User: The target is a DUF6972 domain-containing protein from Cyanophyceae, possibly a single domain of it.

Target sequence: MQRLLQREGFVHVFNDEATMLRVAQAIIENGEFTGIIRNNERYGLYFASAIGYRIDINGSQIPLHYGEIKVTGDKYHVIPRTRPSQ

Starting minibinder, 65 residues: MNMSDAELKAEKRRVFQQLKRMSAAPDADPNSPEYKRVRRRLLALMRELIRRGLMVPDPFADDDQ

In silico complex, binder last:
């Protein structure tokens, strides 16, 4: 998170850990395959309410409504986003 | 699903590579029944890997890829 802010000028954060877990489970149960990027498959789902925020270095915030699971080897990571990764 | 852990991992790799090949083909058709079947198979394999604890959350991964 801190490394991305230093490199990208913003970070994506979930509202809280409970939201992250709920989003991950929702994607596992109801999500769709959306593509393969750098040999990592992606699955995702849109949500009616914001699941997190994109926060820039100035503290400006954009609501995020898309949850995405990225699979890397035998691990997965859930990420709040505005839309599917390209 | 009646597969050993090793068989499940191998099947997931096989289906993943199949989907990569189908997606890379110049005449790829994401609406074809076969494409949809392979996508659903891959998702089902991911779910089973998670259920068995063979695919686990990574709390240290950076987001935004």
């Amino acid at each position: 998170m801190q490394r991305l802010l230093q490199r990208e000028g913003f970070v994506h954060v979930f509202n809280d850990e409970a939201t992250m877990l709920r989003v991950a489970q929702a994607i596992i149960e109801n999500g769709e395959f959306t593509g393969i990027i750098r040999n990592n498959e992606r699955y995702g789902l849109y949500f009616a309410s914001a699941i997190g925020y994109r926060i820039d270095i100035n503290g400006s915030q954009i609501p995020l409504h898309y949850g995405e699971i990225k699979v890397t080897g035998d691990k997965y990571h859930v990420i709040p986003r505005t839309r599917p990764s390209q | 699903m009646n597969m050993s852990d090793a068989e499940l991992k191998a099947e997931k790799r096989r289906v993943f590579q199949q989907l990569k090949r189908m997606s890379a083909a110049p005449d790829a058709d994401p609406n074809s029944p076969e494409y949809k079947r392979v996508r659903r198979r891959l998702l089902a394999l991911m779910r089973e890997l998670i259920r068995r604890g063979l695919m686990v959350p990574d709390p240290f991964a950076d987001d935004d890829q």

Which site does the binder cover?

Advisor: Two binder helices lie across the target's strands, around Phe33, Ile36, Glu41 and Tyr43, and reach Ile28 on a target helix. The binder's C-terminal loop follows target residues Asp74 to Ile79. Every structure and effect on binding described here comes from computation, not experiment.

User: Predict the outcome of the binder mutations p.Leu42Gln + p.Arg47Lys on complex formation.

Advisor: They are predicted to leave it unaffected. In the second helix, Gln42 keeps leucine's contact with target Phe33, adds Tyr43 and hydrogen-bonds to Glu41. Lys47 trades arginine's hydrogen bonds with the backbone of target Ile28 and Glu29 for a salt bridge to Glu29. Only improvements are carried forward, so the starting design remains the parent sequence.

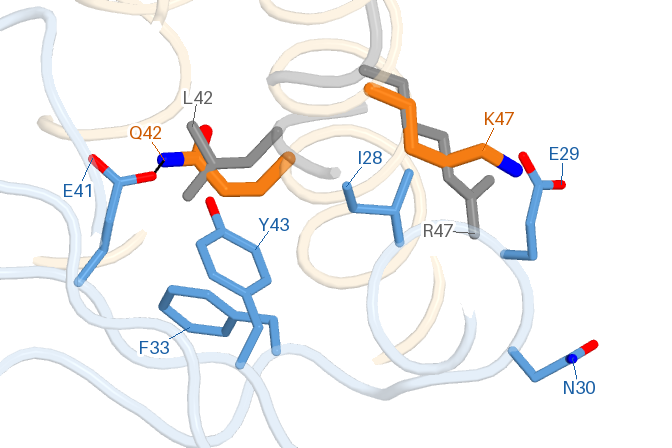
Binder p.Leu42Gln + p.Arg47Lys, old side chains gray and new ones orange, with target Ile28, Glu29, Phe33, Glu41 and Tyr43 in blue. The close-ups each come from a single predicted structure, whose polar contacts are dashed; some don't hold up in repeat predictions, and the text doesn't count them.

User: If the p.Asp58Ser mutant were built, would it bind better than the parent sequence?

Advisor: Probably not; they are predicted to be even. This loop residue shifts its packing from target Lys75 to His77 but keeps its backbone hydrogen bond with Tyr76, which needs no particular side chain.

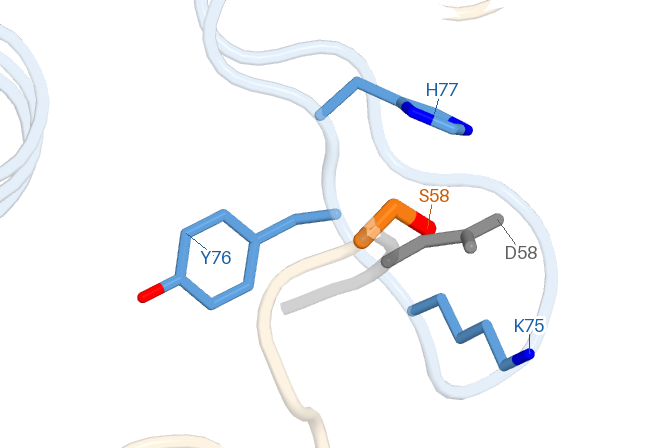
Binder p.Asp58Ser beside target Lys75, Tyr76 and His77.

User: How would you describe the impact of p.Leu43Ile + p.Gln65Met on binding?

Advisor: Negligible, as modelled. Ile43 retains leucine's contact with target Tyr43 and adds Phe33. At the binder's tip, Gln65 only grazes target Ile79 and Arg81, whereas Met65 rests on Phe10 and His12. The extra packing brings no evident benefit.

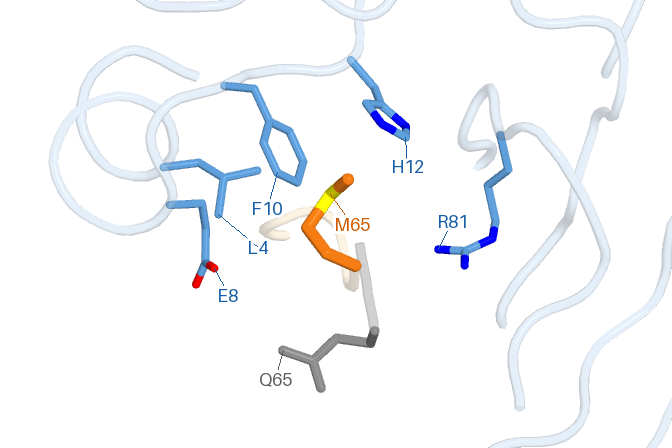
Binder p.Gln65Met near target Phe10, His12 and Arg81, with the old binder laid onto the new pose.

User: True or false: p.Phe16Arg + p.Asp63Pro would boost affinity.

Advisor: False; predicted affinity stays level. In the first helix, Arg16 lies against target Ile36 and Glu41 as phenylalanine does, adding a salt bridge to Glu41 and a hydrogen bond to the Asn39 backbone. Binder residue 63 moves from target Ile79 to Leu4.

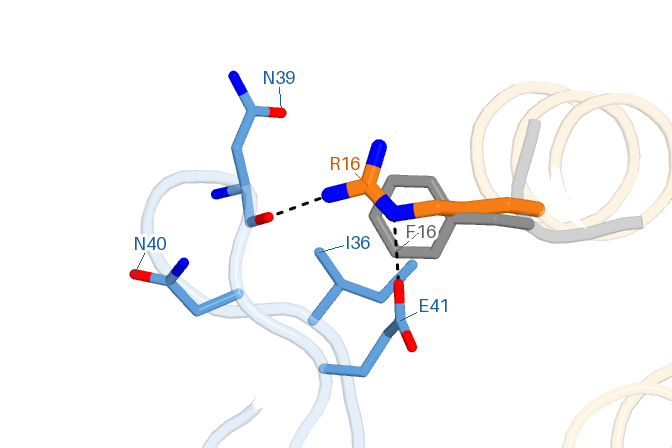
Binder p.Phe16Arg with target Ile36, Asn39 and Glu41.

User: Predict how p.Ile50Val affects complex formation.

Advisor: No real change is expected. Valine, one carbon smaller, still reaches target Ile28 and Tyr76 from the second helix. That seems sufficient, although binder Met55 loses touch with target Lys75.

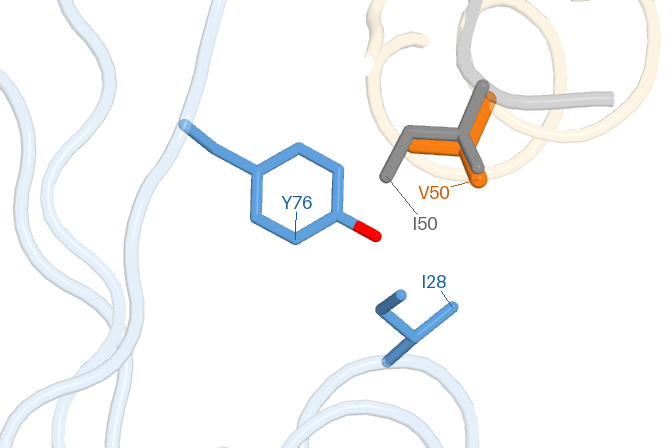
Binder p.Ile50Val with target Ile28 and Tyr76.

User: Would a p.Ile50Leu + p.Asp58Val mutant beat the parent sequence at binding?

Advisor: Probably not; it is predicted to fall short. Leu50 keeps the same target partners, Ile28 and Tyr76, while Val58 keeps aspartate's contacts and adds target His77. Target Val71 now meets binder Met46 instead of Met55, and binder Val56 gains target Lys75. These shifts do not clearly explain the decline, and neither mutation can be blamed alone.

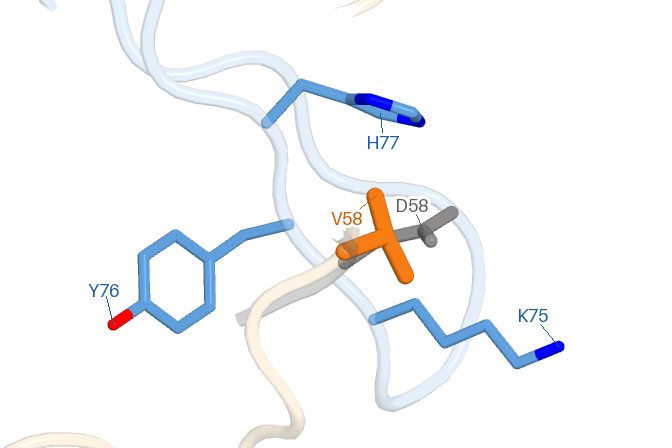
Binder p.Asp58Val beside target Lys75, Tyr76 and His77.

User: What impact would p.Tyr35Phe have on binding?

Advisor: A negligible one, by prediction. Tyr35, in the second helix, merely brushes target Phe33, and phenylalanine makes no lasting target contact. The hydroxyl appears dispensable.

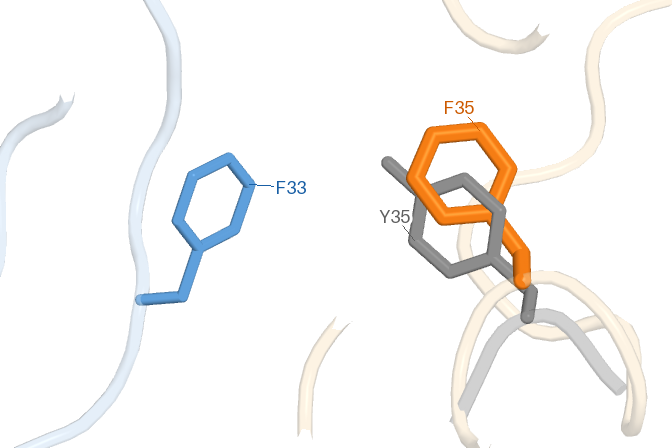
Binder p.Tyr35Phe with target Phe33.

User: True or false: p.Met55Val would raise affinity.

Advisor: False; computed affinity holds steady. The shorter loop side chain gives up target Val71 but still lies against Asp74, Lys75 and Tyr76, suggesting that methionine's full reach is unnecessary.

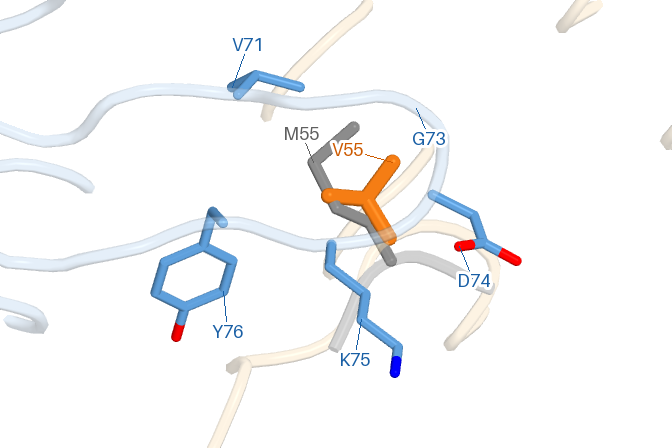
Binder p.Met55Val near target Val71, Asp74, Lys75 and Tyr76.

User: Predict the effect of p.Asp63Pro alone on complex formation.

Advisor: It is predicted to make little difference. Aspartate rests on target Ile79, while proline only skims His12, so that loop contact probably contributes little.

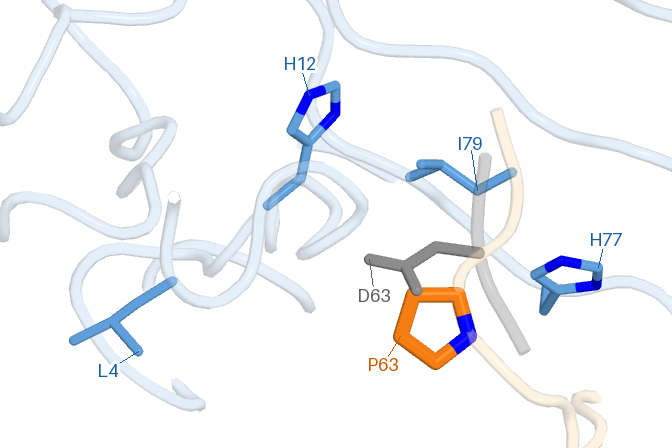
Binder p.Asp63Pro with target Leu4, His12, His77 and Ile79.

User: Assuming p.Phe16His were built, would it outdo the parent sequence?

Advisor: Most likely, yes; predicted binding improves. Histidine preserves phenylalanine's packing against target Ile36, Asn39 and Glu41 and adds a hydrogen bond to Glu41, which binder Leu42 now also touches. A compact polar ring may suit this partly polar patch. Polarity alone may not suffice, since arginine here, paired with p.Asp63Pro, gives no gain. This mutant becomes the parent sequence.

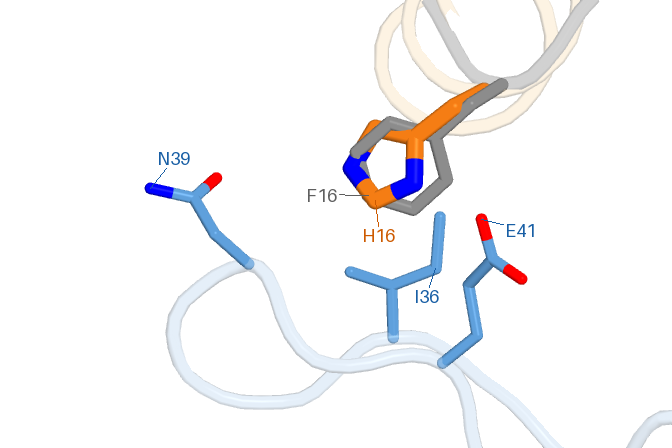
Binder p.Phe16His with target Ile36, Asn39 and Glu41.

User: How would you describe the impact of p.Asp64Asn?

Advisor: Positive, according to the prediction. Near the binder's end, Asp64 leans on target Ile79. Asn64 instead settles against target Phe10, Val11 and His12, hydrogen-bonding to Glu8 and the backbone of Phe10 and His12, while its own backbone bonds to target Arg81. The likely reason is that a neutral amide can donate hydrogen bonds, whereas aspartate's carboxylate cannot and would repel Glu8. Asn64 joins His16 in the parent sequence.

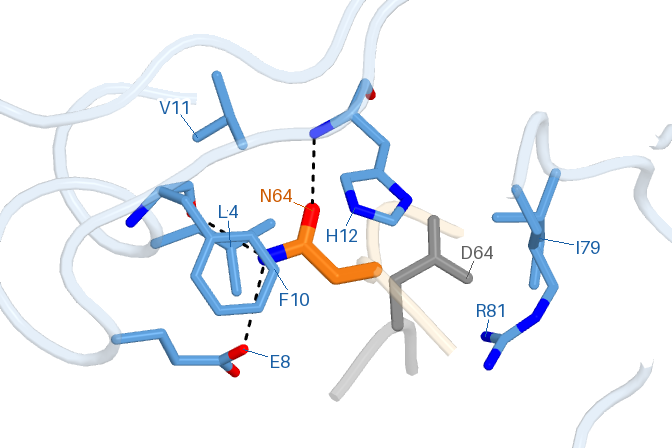
Binder p.Asp64Asn among target Glu8, Phe10, Val11, His12, Ile79 and Arg81.

User: True or false: p.Ile50Val would boost affinity in this parent sequence.

Advisor: False; modelled affinity again stays level. This time valine keeps target Ile28 but loses Tyr76, and binder Arg47 and Met55 lose their packing against target Ile28 and Lys75, respectively. The region seems to tolerate some loosening.

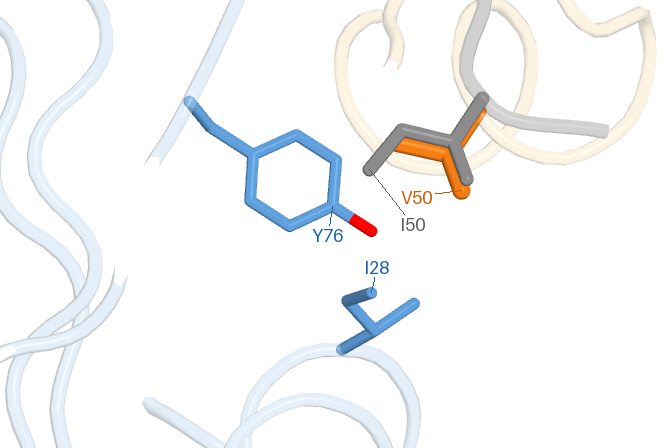
Binder p.Ile50Val beside target Ile28 and Tyr76.

User: Predict the outcome of p.Arg39Ile + p.Arg47Val on complex formation.

Advisor: It is predicted to be strongly disfavoured. Both second-helix arginines hydrogen-bond to the target's backbone, Arg39 at Phe33 and Arg47 at Ile28 and Glu29, which hydrocarbon side chains cannot do. Ile39 still contacts Phe33, but Val47 hardly reaches Ile28. Binder Asp63 and Asn64 also lose their hydrogen bonds to target His77 and Glu8. The missing bonds plausibly explain the drop, though each mutation's share is unknown.

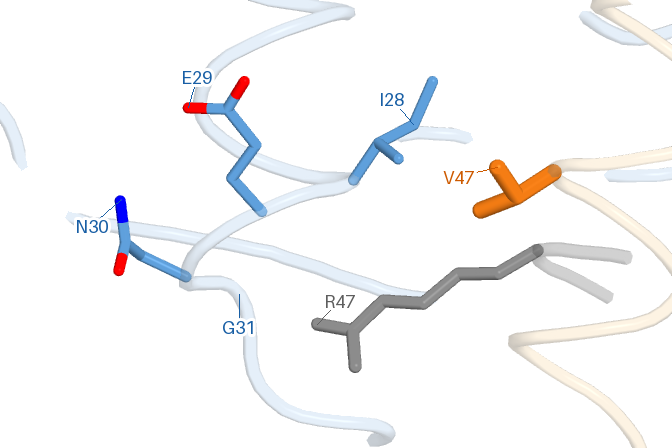
Binder p.Arg47Val near target Ile28, Glu29, Asn30 and Gly31.

User: Would p.Leu19Tyr + p.Pro57Leu bind better than the parent sequence?

Advisor: Yes, it is expected to. In the first helix, Leu19 touches only target Phe33, while tyrosine's broad ring also covers Gly35 and Ile36. In the loop, Leu57 keeps proline's contact with target Tyr76 and extends to hydrophobic Met20. Binder Leu42 exchanges its contact with target Glu41 for a backbone hydrogen bond to Tyr43, and binder Lys12 and Asp63 gain packing against target Glu41 and His77. Wider coverage may explain the pair's benefit, and both enter the parent sequence.

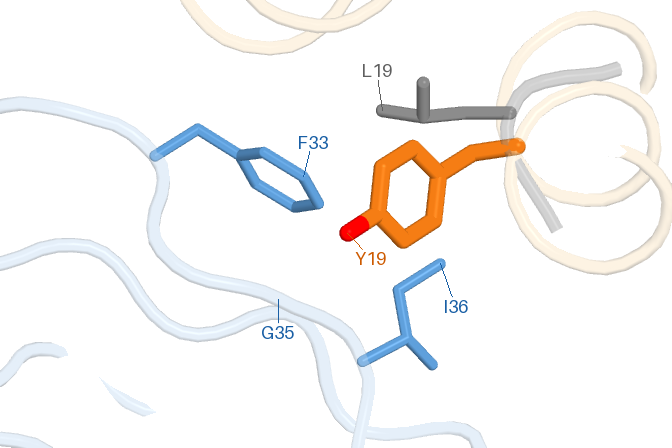
Binder p.Leu19Tyr with target Phe33, Gly35 and Ile36.

User: How would p.Met55Leu affect binding?

Advisor: Negligibly, as computed. Leucine, similarly sized and hydrophobic, meets the same target residues: Val71, Asp74, Lys75 and Tyr76. Binder Met46 picks up target Ile28 without apparent benefit.

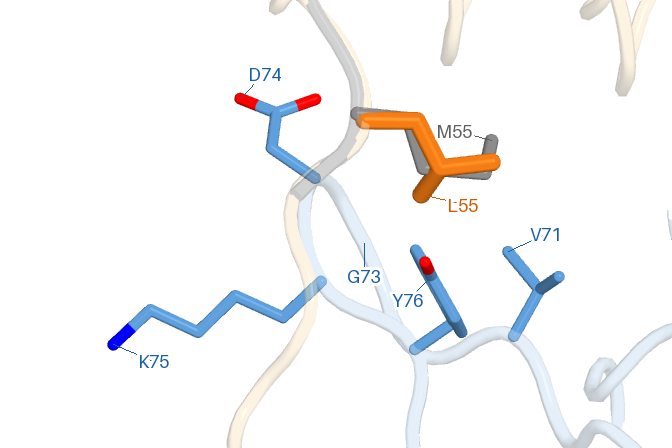
Binder p.Met55Leu near target Val71, Asp74, Lys75 and Tyr76.

User: True or false: p.Arg47His would increase affinity.

Advisor: False; predicted affinity goes down. Histidine keeps the hydrogen bond to the backbone of target Ile28 but loses the one to Glu29 and the packing against Ile28. Binder Leu57 also parts from target Met20. Reach may matter here: lysine, tolerated earlier alongside p.Leu42Gln, is long enough to engage both Ile28 and Glu29.

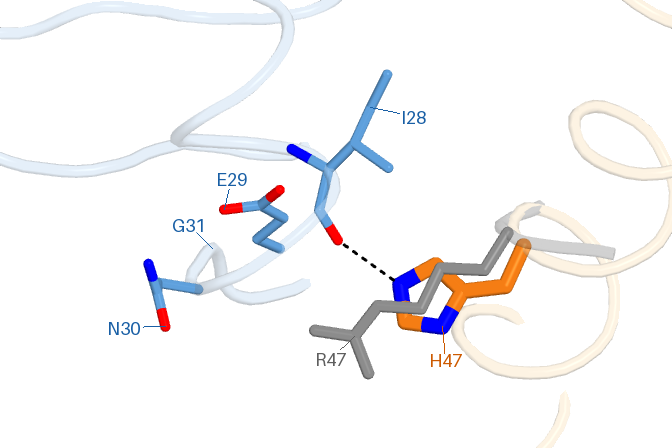
Binder p.Arg47His near target Ile28, Glu29, Asn30 and Gly31.

User: Predict what p.Tyr19Val does to complex formation.

Advisor: It is expected to leave it about the same. Valine drops target Gly35 but retains Phe33 and Ile36, while binder Leu42 swaps its bond to target Tyr43 for contact with Glu41. An aromatic ring therefore seems unnecessary here, though this does not settle which of p.Leu19Tyr and p.Pro57Leu drives their gain.

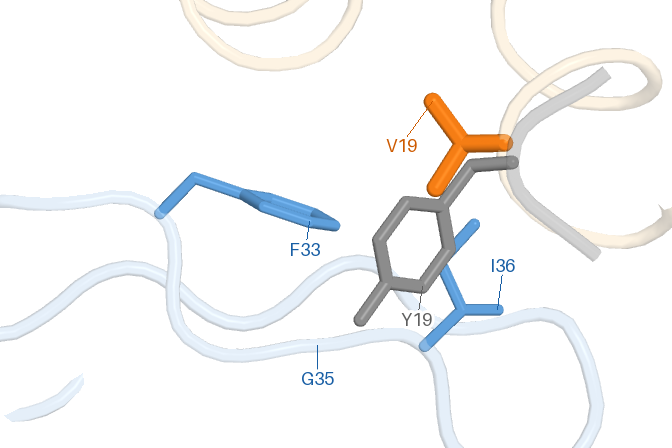
Binder p.Tyr19Val with target Phe33, Gly35 and Ile36.

User: If p.Val56Asp were built, would it beat the parent sequence?

Advisor: Probably not; their modelled binding is even. Either residue pairs its backbone with that of target Asp74 and Tyr76, which likely explains why the added charge is tolerated.

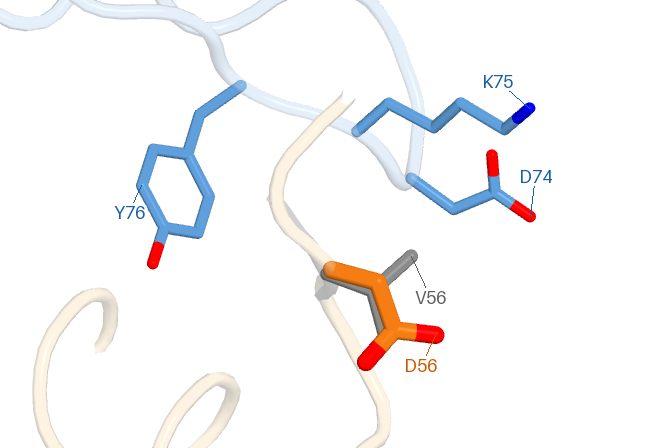
Binder p.Val56Asp beside target Asp74, Lys75 and Tyr76.

User: Which design is best overall?

Advisor: The one carrying p.Phe16His + p.Leu19Tyr + p.Pro57Leu + p.Asp64Asn. It is predicted to bind far better than the starting design, and its interface is modelled with confidence.

Its sequence: MNMSDAELKAEKRRVHQQYKRMSAAPDADPNSPEYKRVRRRLLALMRELIRRGLMVLDPFADDNQ

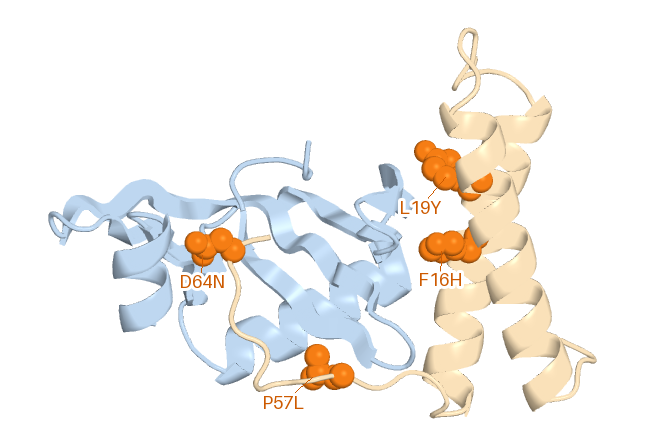
The whole final complex, target pale blue and binder pale orange, with side chains that differ from the start as orange spheres.

User: What does this target want from a binder?

Advisor: On the binder's first helix, the predictions favour histidine at 16, which packs and hydrogen-bonds at target Glu41, alongside the salt bridge from binder Lys12. At 19, either tyrosine or valine can span target Phe33 and Ile36.

On the second helix, they favour keeping Arg39 and Arg47, long hydrogen-bond donors that reach the target's backbone, with the clearer evidence for Arg47. Binder Leu42, Leu43, Met46 and Ile50 supply hydrophobic cover for target Phe33, Tyr43, Ile28 and Tyr76.

In the loop, binder positions 56 and 58 pair with the target through their backbones and allow some side-chain variety, while methionine, leucine and valine all serve at 55. The predictions favour Leu57 reaching target Met20, a change introduced only together with Tyr19, and a neutral amide at 64 facing target Glu8, Phe10 and His12.

They argue against returning to aspartate at 64, shortening Arg47 to histidine, combining Leu50 with Val58 and, above all, replacing both Arg39 and Arg47 with branched hydrophobic residues.